The target was peptide deformylase from a candidate-phylum bacterium: MIIPIQTNPNNPILRQKAKEVKEITAEIKRLILDMEETMEKAAGVGLAAPQIGQSLRVLVAKSNDEPRTFRGQSIFARKRGPQKVRGEIIALINPEIKKFSRKKVVMEEGCLSLPKQFSLIERPAKIKVKGLTEEGEKIKIKINGLLARIIQHEIDHLDGILIIDRIK

The starting design was an 81-residue minibinder: GEEERRTLREKLRELERIAASPRSRDPVALAERLYDVIAYLRENNLSPEATKAFQKAFAFSGPAGKEALERAIEVLRELVR

Predicted complex (target, then binder):
């Protein structure tokens, strides 16, 4: 289902810390599907659950390149049916950044929750992040490039942080 | 430097392959390649002109950004010539 995106920098749902997912239920899997559909409809490359009104630590992101886990696990969400979707989708539950690179990159960012706003944002170039897949597998991945920026952006949403808070 | 020019040529070739393939043009793959060029240019303090051109191409993803992308590619071609 496509769900309306929460906007306004003072919206409480966007400003509170999202709660950990304690159990991956059918409702959590439905939430992930709704987030994917909503992100695709909005032509976004990432989405956090608070942006559709759910204060839970769940994010989705698109990536053309699959990041490699330490144990060779796939982190792309399951395919729905037989066709391939360009720009595979990654879903992470309870994501936590374990390490930030010292090197940083400045890049322009927008946000679906802050329409028509684009700001230059400095972020670590690489991250190490852990979390759960929608199947409940524990994963740890090293991410660089655009995906690292997307994941950091979406984790900020889980902590009630918007890009306007990071403008220099 | 010569190594920086070689690296930028490699990035340009990769970007040109994606840009020249209309049937398989992937907005995510394009965004990733643009990001990679911008990050490299900024990290090495290379060409503010090329950096600005690529930032415009990155900001205007999809069909609306086609002109910005073509200009960014031309600026990069001149830089690595």
């Amino acid at each position: 289902m496509i769900i309306p995106i929460q906007t306004n920098p003072n919206n409480p749902i966007l400003r509170q810390k999202a709660k950990e997912v304690k159990e991956i239920t059918a409702e959590i899997k439905r939430l992930i599907l709704d987030m994917e559909e909503t992100m695709e409809k909005a032509a976004g490359v990432g989405l956090a659950a608070p942006q559709i009104g759910q204060s839970l630590r769940v994010l989705v992101a698109k990536s053309n390149d699959e990041p490699r886990t330490f144990r060779g696990q796939s982190i792309f969400a399951r395919k729905r049916g037989p066709q391939k979707v360009r720009g595979e989708i990654i879903a992470l539950i309870n994501p936590e950044i374990k390490k930030f690179s010292r090197k940083k990159v400045v890049m322009e960012e927008g946000c679906l929750s802050l329409p028509k706003q684009f700001s230059l944002i400095e972020r670590p170039a690489k991250i190490k992040v852990k979390g759960l897949t929608e199947e409940g597998e524990k994963i740890k991945i090293k991410i660089n490039g655009l995906l690292a920026r997307i994941i950091q952006h979406e984790i900020d949403h889980l902590d009630g942080i918007l890009i306007i808070d990071r403008i220099k | 430097g010569e190594e920086e020019r070689r690296t930028l040529r490699e990035k340009l070739r990769e970007l040109e392959r994606i840009a020249a393939s209309p049937r398989s043009r992937d907005p995510v793959a394009l965004a990733e390649r643009l990001y990679d060029v911008i990050a490299y240019l900024r990290e090495n303090n290379l060409s503010p002109e090329a950096t600005k051109a690529f930032q415009k191409a990155f900001a205007f993803s999809g069909p609306a950004g086609k002109e910005a992308l073509e200009r960014a590619i031309e600026v990069l071609r001149e830089l690595v010539r």

The site had two neighbouring patches. One was formed by target Lys62, Ser63, Asn64 and Asp65, with Val85 to Gly87 alongside. The other ran along the strand containing Val105, Val106 and Met107, next to Lys103, Gly145 and the helical residues Leu146 and Arg149. The binder laid its second helix across both, with further contacts from the preceding loop and the third helix.

All structures and outcomes here were computed, with each effect judged by comparing predicted interfaces, and nothing was measured. Each mutant was made from, and compared with, the best design so far, which I call the template.

## Mutant 1: Q55I

With Q55I in the binder, predicted engagement with the target was about the same. Gln55, on the third helix, had only grazed target Glu108 and Leu120, and isoleucine found no lasting contact. Elsewhere, binder Val28 left target Asn64, and binder Glu43 lost its salt bridge to target Lys103. A greasy side chain apparently had little to grip here, and the template stayed.

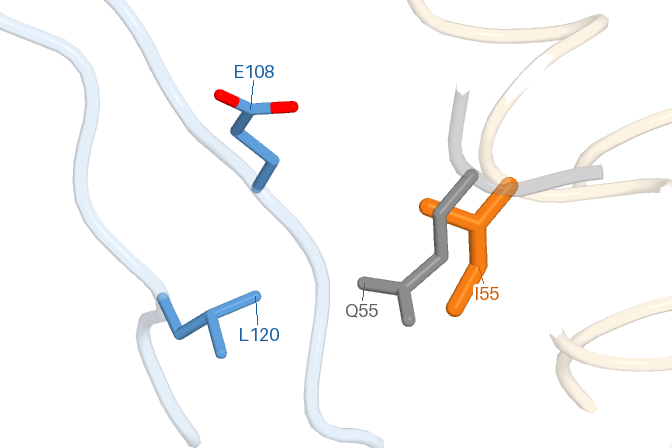
Q55I near target Glu108 and Leu120, with the old side chain in gray, the new one in orange and target residues in blue. The close-ups each come from a single predicted structure, whose polar contacts are dashed; a bond that most other predictions lack is treated as absent in the text.

## Mutant 2: R33M

Once R33M was in the sequence, predicted affinity was lower. Arg33, on the second helix, had formed a salt bridge with target Asp65. Methionine is similarly long but uncharged, and the mutant could not be placed reliably on the target. The positive charge probably mattered, especially with binder Glu32 also lying near Asp65. Arginine was kept.

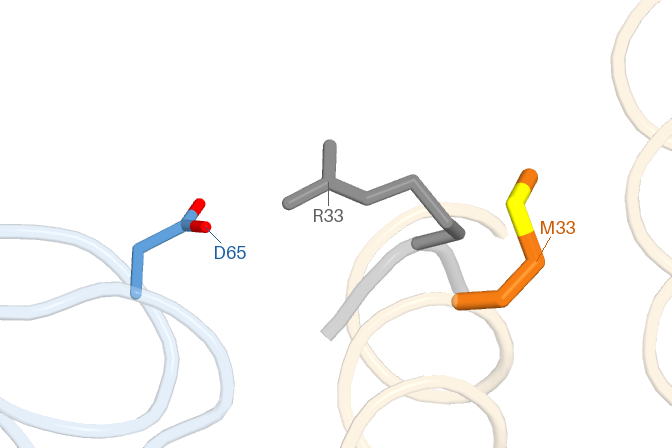
R33M beside target Asp65.

## Mutant 3: Y35E and Q55S

The combination of Y35E and Q55S made modelled binding far worse. Tyr35, in the middle of the second helix, had rested against target Met107, Gly145, Leu146 and Arg149 and hydrogen-bonded to that arginine, whereas Gln55 was peripheral. No dependable complex emerged. Replacing a broad ring with a charged group in mostly nonpolar surroundings was the likelier cause, though the pair did not separate the two effects. Both were dropped.

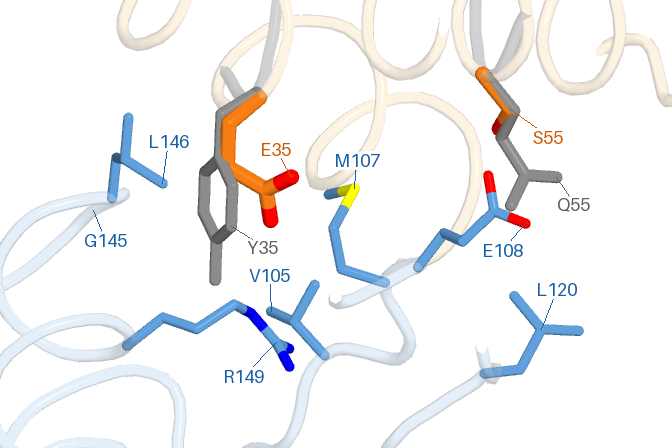
Y35E and Q55S laid onto the template's pose, with target Met107, Glu108, Leu146 and Arg149.

## Mutant 4: R25Q and I38P

The mutant with R25Q and I38P was predicted to be a much worse binder than the template. Arg25, in the loop, had no regular partner, while Ile38 had leaned on target Met107 from the second helix. The mutant's position on the target was uncertain. Proline lacks the backbone NH that a helix needs, so I suspect it distorted the main binding helix as well as removing a hydrophobic contact, although it was not tried alone. Neither mutation was retained.

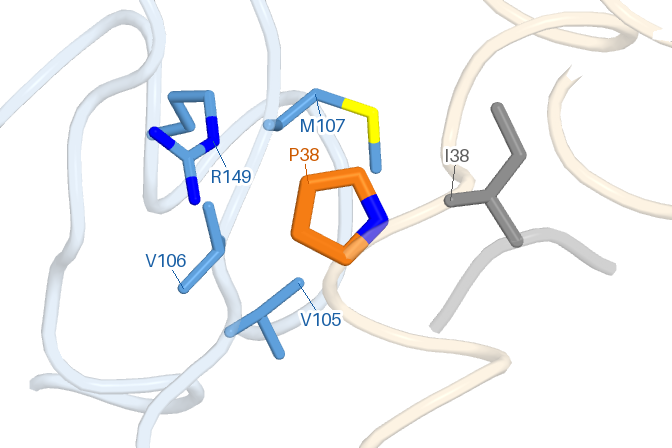
I38P laid onto the template's pose, near target Val105, Val106, Met107 and Arg149.

## Mutant 5: E32Q

Computed binding strength for E32Q was lower than for the template. Glu32, on the second helix, had hydrogen-bonded to target Ser63 and the Asn64 backbone while lying against Asn64 and Leu146. Removing its charge might have eased repulsion from target Asp65, yet the mutant had no well-defined binding mode. A carboxylate accepts hydrogen bonds more strongly than an amide, which may have outweighed that repulsion. Glutamate stayed.

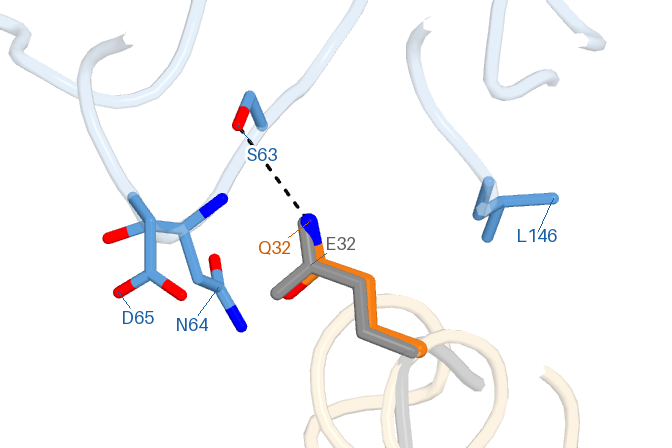
E32Q among target Ser63, Asn64, Asp65 and Leu146.

## Mutant 6: E43D and F58H

When the binder took on E43D and F58H, its predicted engagement was severely impaired. Glu43, on the second helix, had touched target Lys103 and formed a salt bridge with it. Phe58, on the third, had covered target Met107 and Leu146. Aspartate has less reach, and histidine is smaller and more polar than phenylalanine, so either could have contributed. With no trustworthy complex to inspect, the blame could not be divided, and both were discarded.

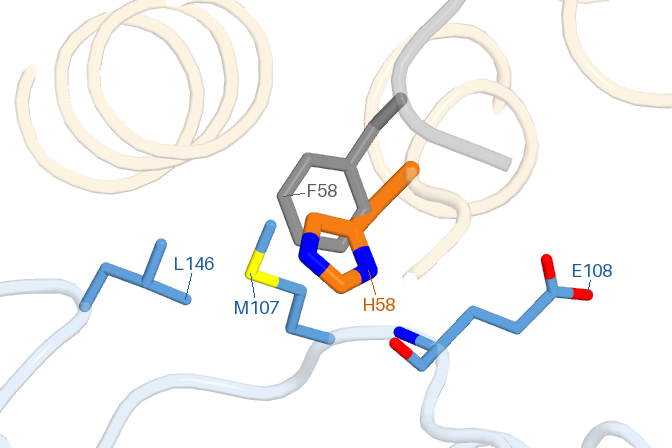
F58H near target Met107, Glu108 and Leu146.

## Mutant 7: A39Q

With A39Q in place, expected affinity fell. Ala39, on the second helix, had sat against target Val105, and glutamine did too, so the contacts did not explain the loss. Possibly a snug, nonpolar spot suited a methyl group better than a long polar chain. Alanine remained.

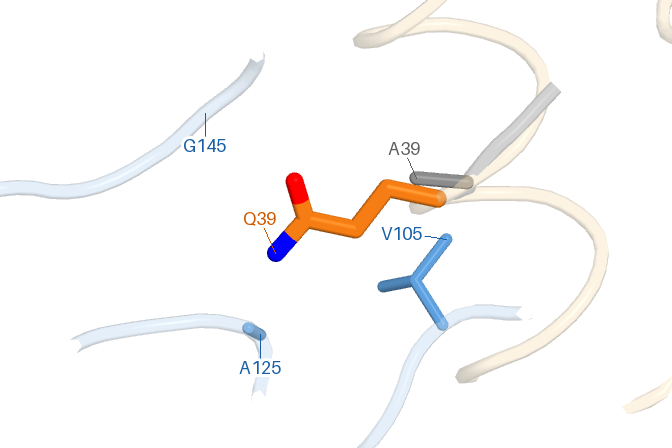
A39Q near target Val105, Ala125 and Gly145.

## Mutant 8: D26Y and F58Y

Together, D26Y and F58Y improved modelled binding. The partners were unchanged: binder loop residue 26 still lay against target Arg86, and residue 58 against Met107 and Leu146. Tyr26 may have offered the arginine a broader surface, while Tyr58 preserved an aromatic ring over the hydrophobic patch. The contacts did not show which mattered, and both went into the new template.

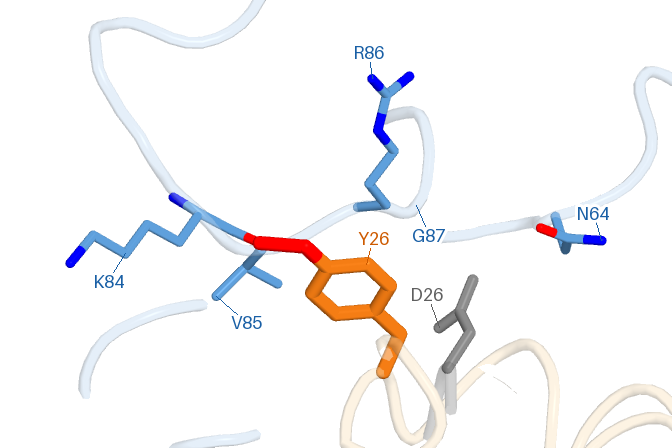
D26Y beside target Asn64, Lys84, Val85, Arg86 and Gly87.

## Mutant 9: R42Q

The R42Q mutant was predicted to bind better than the template. Arg42, on the second helix, had hydrogen-bonded to the backbone of target Val106. Glutamine kept that bond and also nestled against the valine. Binder Gln55 now bonded to the same backbone and touched Met107, and binder Tyr35 reached Val105, although the Tyr35 hydrogen bond to Arg149 and the Glu43 salt bridge to Lys103 disappeared.

An amide is a natural partner for an exposed strand backbone, and the shorter side chain may have let the binder settle closer. R42Q was carried forward.

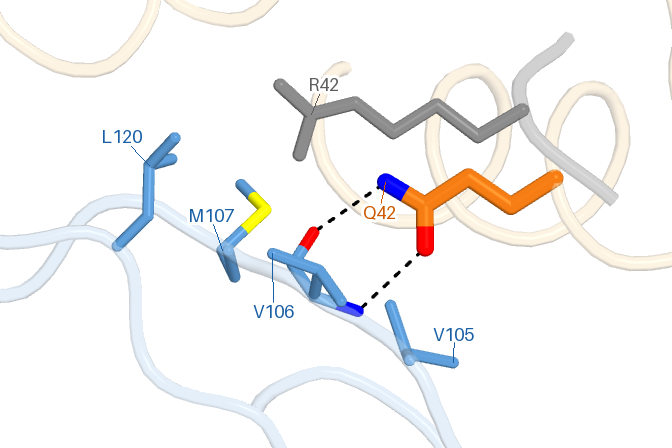
R42Q against target Val105, Val106 and Met107, with Leu120 also shown.

## Mutant 10: E32A

Predicted binding for E32A was weaker than for the template. Alanine still touched target Leu146 but could make none of glutamate's hydrogen bonds to Ser63 and Asn64. Binder Ala29 also left Asn64, and Arg33 lost its salt bridge to Asp65, while the Glu43 bridge to Lys103 returned. This suggested that Glu32 helped hold its neighbours against the target loop, and it was kept.

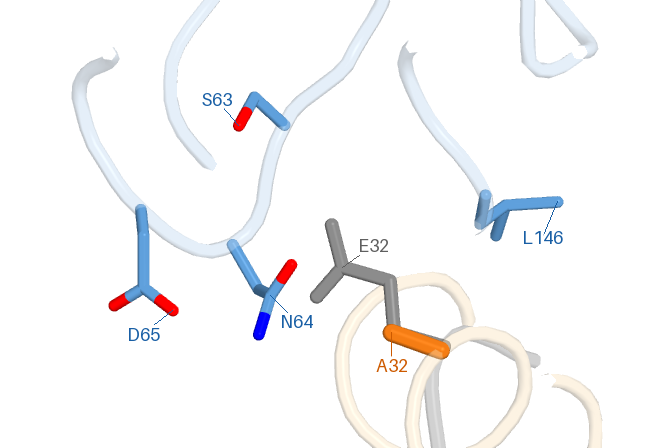
E32A facing target Ser63, Asn64, Asp65 and Leu146.

## Mutant 11: E32K and R33Q

Adding E32K and R33Q impaired predicted engagement. Lys32 took over the salt bridge to target Asp65, and Gln33 had no consistent partner. The hydrogen bonds to Ser63 and Asn64 were gone, as was the Ala29 contact with Asn64. Gains elsewhere, from binder Val28 to Asn64, Glu43 to Lys103 and Gln55 to Glu108, did not compensate. Pairing with Asp65 was apparently not enough by itself, and the template was unchanged.

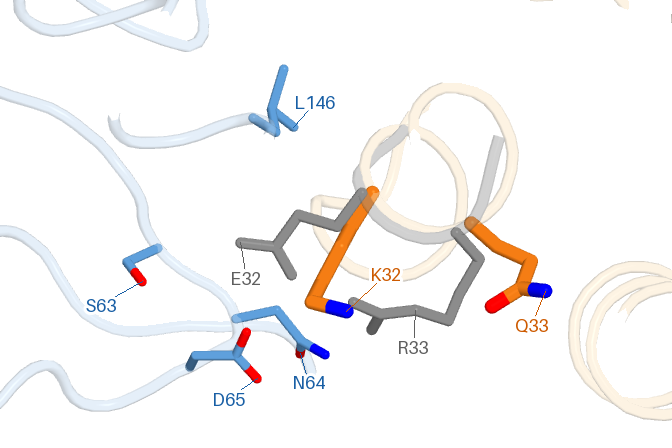
E32K and R33Q beside target Ser63, Asn64, Asp65 and Leu146.

## Mutant 12: Y26K and Q55K

Once Y26K and Q55K were introduced, predicted affinity was roughly unchanged. Lys26 gave up tyrosine's contact with target Arg86 and only brushed Asn64 and Glu88. Lys55 lost glutamine's backbone hydrogen bonds to Val106 and Glu108, and barely reached Val106 and Met107. Binder Tyr35 regained its bond to Arg149 but left Val105, and Gln42 no longer pressed against Val106. Both mutated positions seemed tolerant, unless their effects cancelled. Neither lysine was adopted.

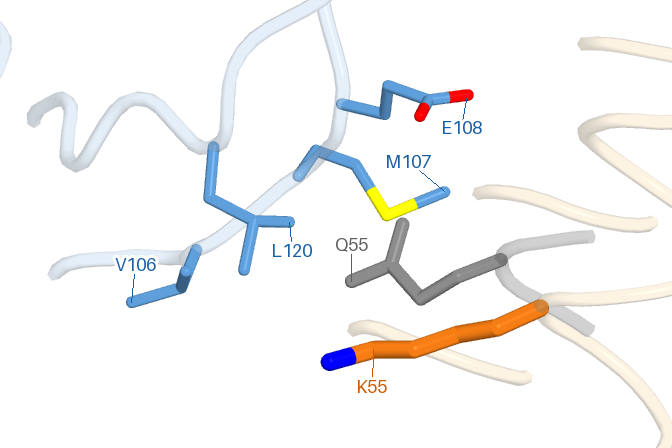
Q55K near target Val106, Met107, Glu108 and Leu120.

## Mutant 13: V28T and E32T

The pairing of V28T and E32T worsened modelled binding. Residue 28, early in the second helix, shifted from target Lys62 to Asn64, and binder Ala29 traded its close fit with Asn64 for a backbone hydrogen bond. Thr32 merely skimmed Asn64, Asp65 and Leu146, without glutamate's hydrogen bonds. That fitted the other losses at position 32, but V28T could have contributed, and threonine is a poor helix former at either position. Both were set aside.

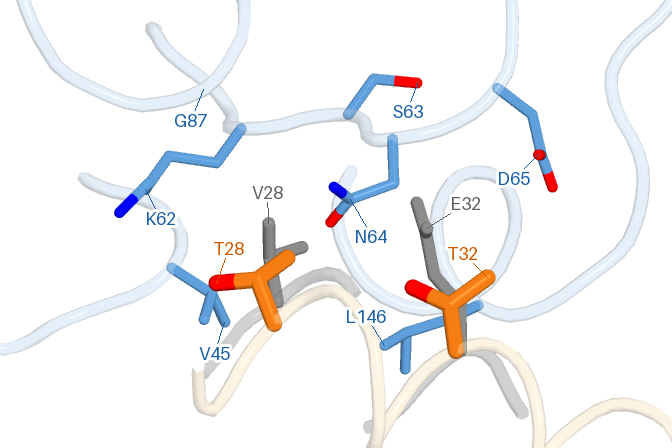
V28T and E32T near target Lys62, Ser63, Asn64, Asp65 and Leu146.

## Mutant 14: V28L

The V28L mutant was a better predicted binder than the template. Valine had touched only target Lys62, whereas leucine extended to Ser63. Binder Tyr26 picked up Val85, Tyr35 recovered its bond to Arg149, and Glu32 exchanged its Ser63 hydrogen bond for a further one to Asn64. The contacts from Ala29 to Asn64 and from Gln55 to Met107 were lost. Leucine probably filled this edge more completely, and it also favors helices more than valine does. It joined the template.

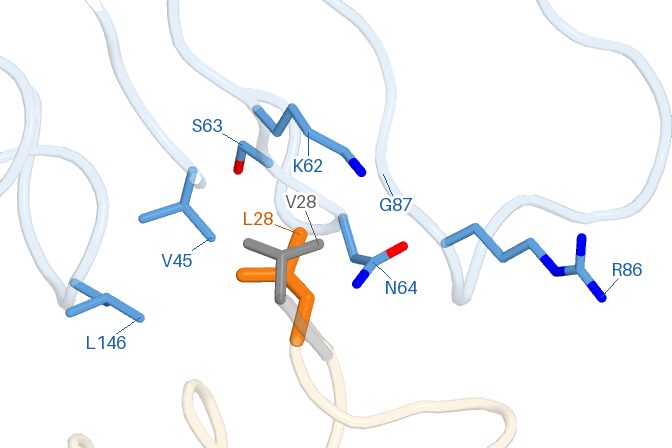
V28L beside target Val45, Lys62, Ser63 and Asn64.

## Mutant 15: Y35K

Computed binding strength for Y35K was far below the template's. Tyr35 had by then been touching target Val105, Met107, Gly145, Leu146 and Arg149, with a hydrogen bond to the last. With lysine, no convincing complex formed. This mutation isolated the position, and since the glutamate-containing mutant had also fared very poorly, loss of the ring was a better explanation than the sign of the charge. Tyrosine stayed.

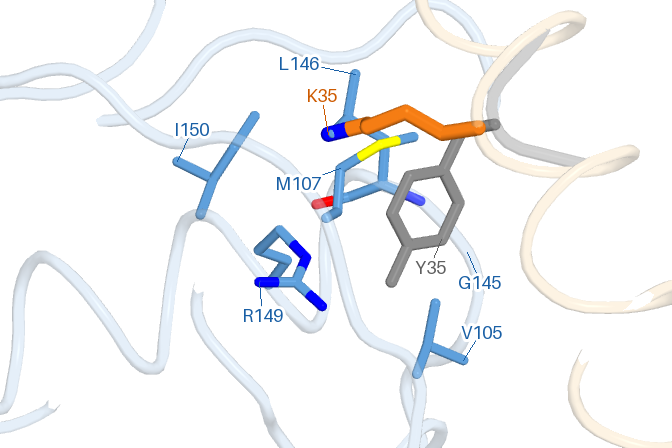
Y35K laid onto the template's pose, among target Val105, Met107, Gly145, Leu146 and Arg149.

## Mutant 16: R25E and A29G

With R25E and A29G, predicted engagement was essentially preserved. Binder Arg25 had been near the like-charged target Arg86. Glutamate removed that repulsion but made no stable contact. Gly29 lost alanine's contact with target Val85 and only grazed Asn64. The two effects may have offset each other, or both may have been small. The template was kept.

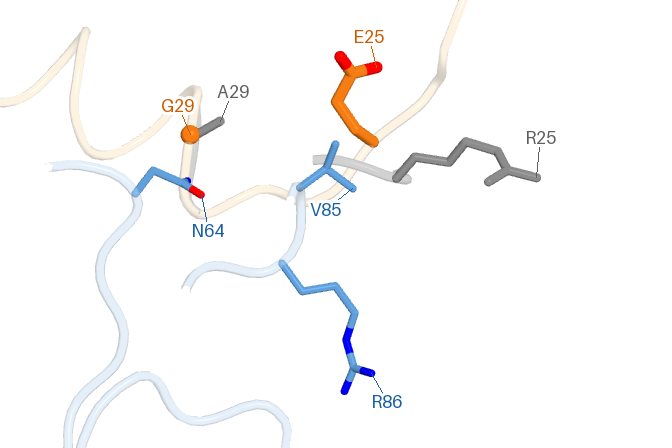
R25E and A29G near target Asn64, Val85 and Arg86.

## The final design

The best design was mutant 14, carrying D26Y, V28L, R42Q and F58Y. It had a confidently modelled interface and was predicted to bind far better than the starting design.

Its sequence was: GEEERRTLREKLRELERIAASPRSRYPLALAERLYDVIAYLQENNLSPEATKAFQKAYAFSGPAGKEALERAIEVLRELVR

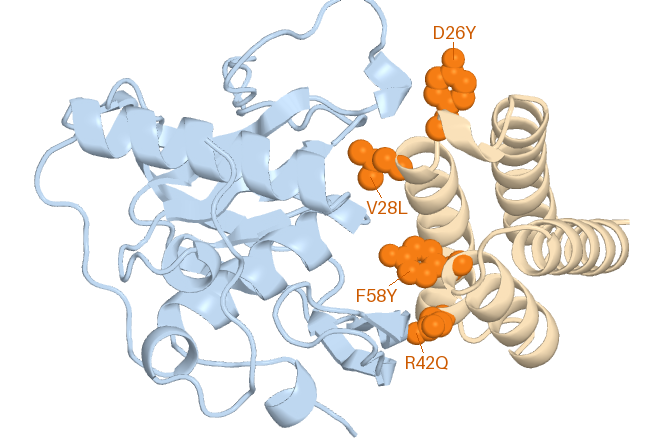
The final complex, with the target in pale blue, the binder in pale orange and the side chains that differ from the start as orange spheres.

## What the target wanted

The predictions favored a second helix anchored by Tyr35, whose ring lay among target Val105, Met107, Leu146 and Arg149. Around it, they favored a small residue at binder position 39 facing Val105 and glutamine at 42 for the Val106 backbone. Ile38 and an aromatic ring at 58 covered Met107, though these were only changed in pairs.

At the other patch, they favored Glu32 for hydrogen bonds to target Asn64, Arg33 for the salt bridge to Asp65, and leucine at 28 against Lys62 and Ser63. Binder positions 25, 26, 29 and 55 looked more forgiving, again mostly from paired mutations.

The changes to avoid, by these predictions, were a charged residue at 35, removal of the charge at 33, a long polar side chain at 39 and, probably, proline within the binding helix. Every mutant that replaced Glu32 also fared worse, even though that glutamate sat beside a like charge on the target.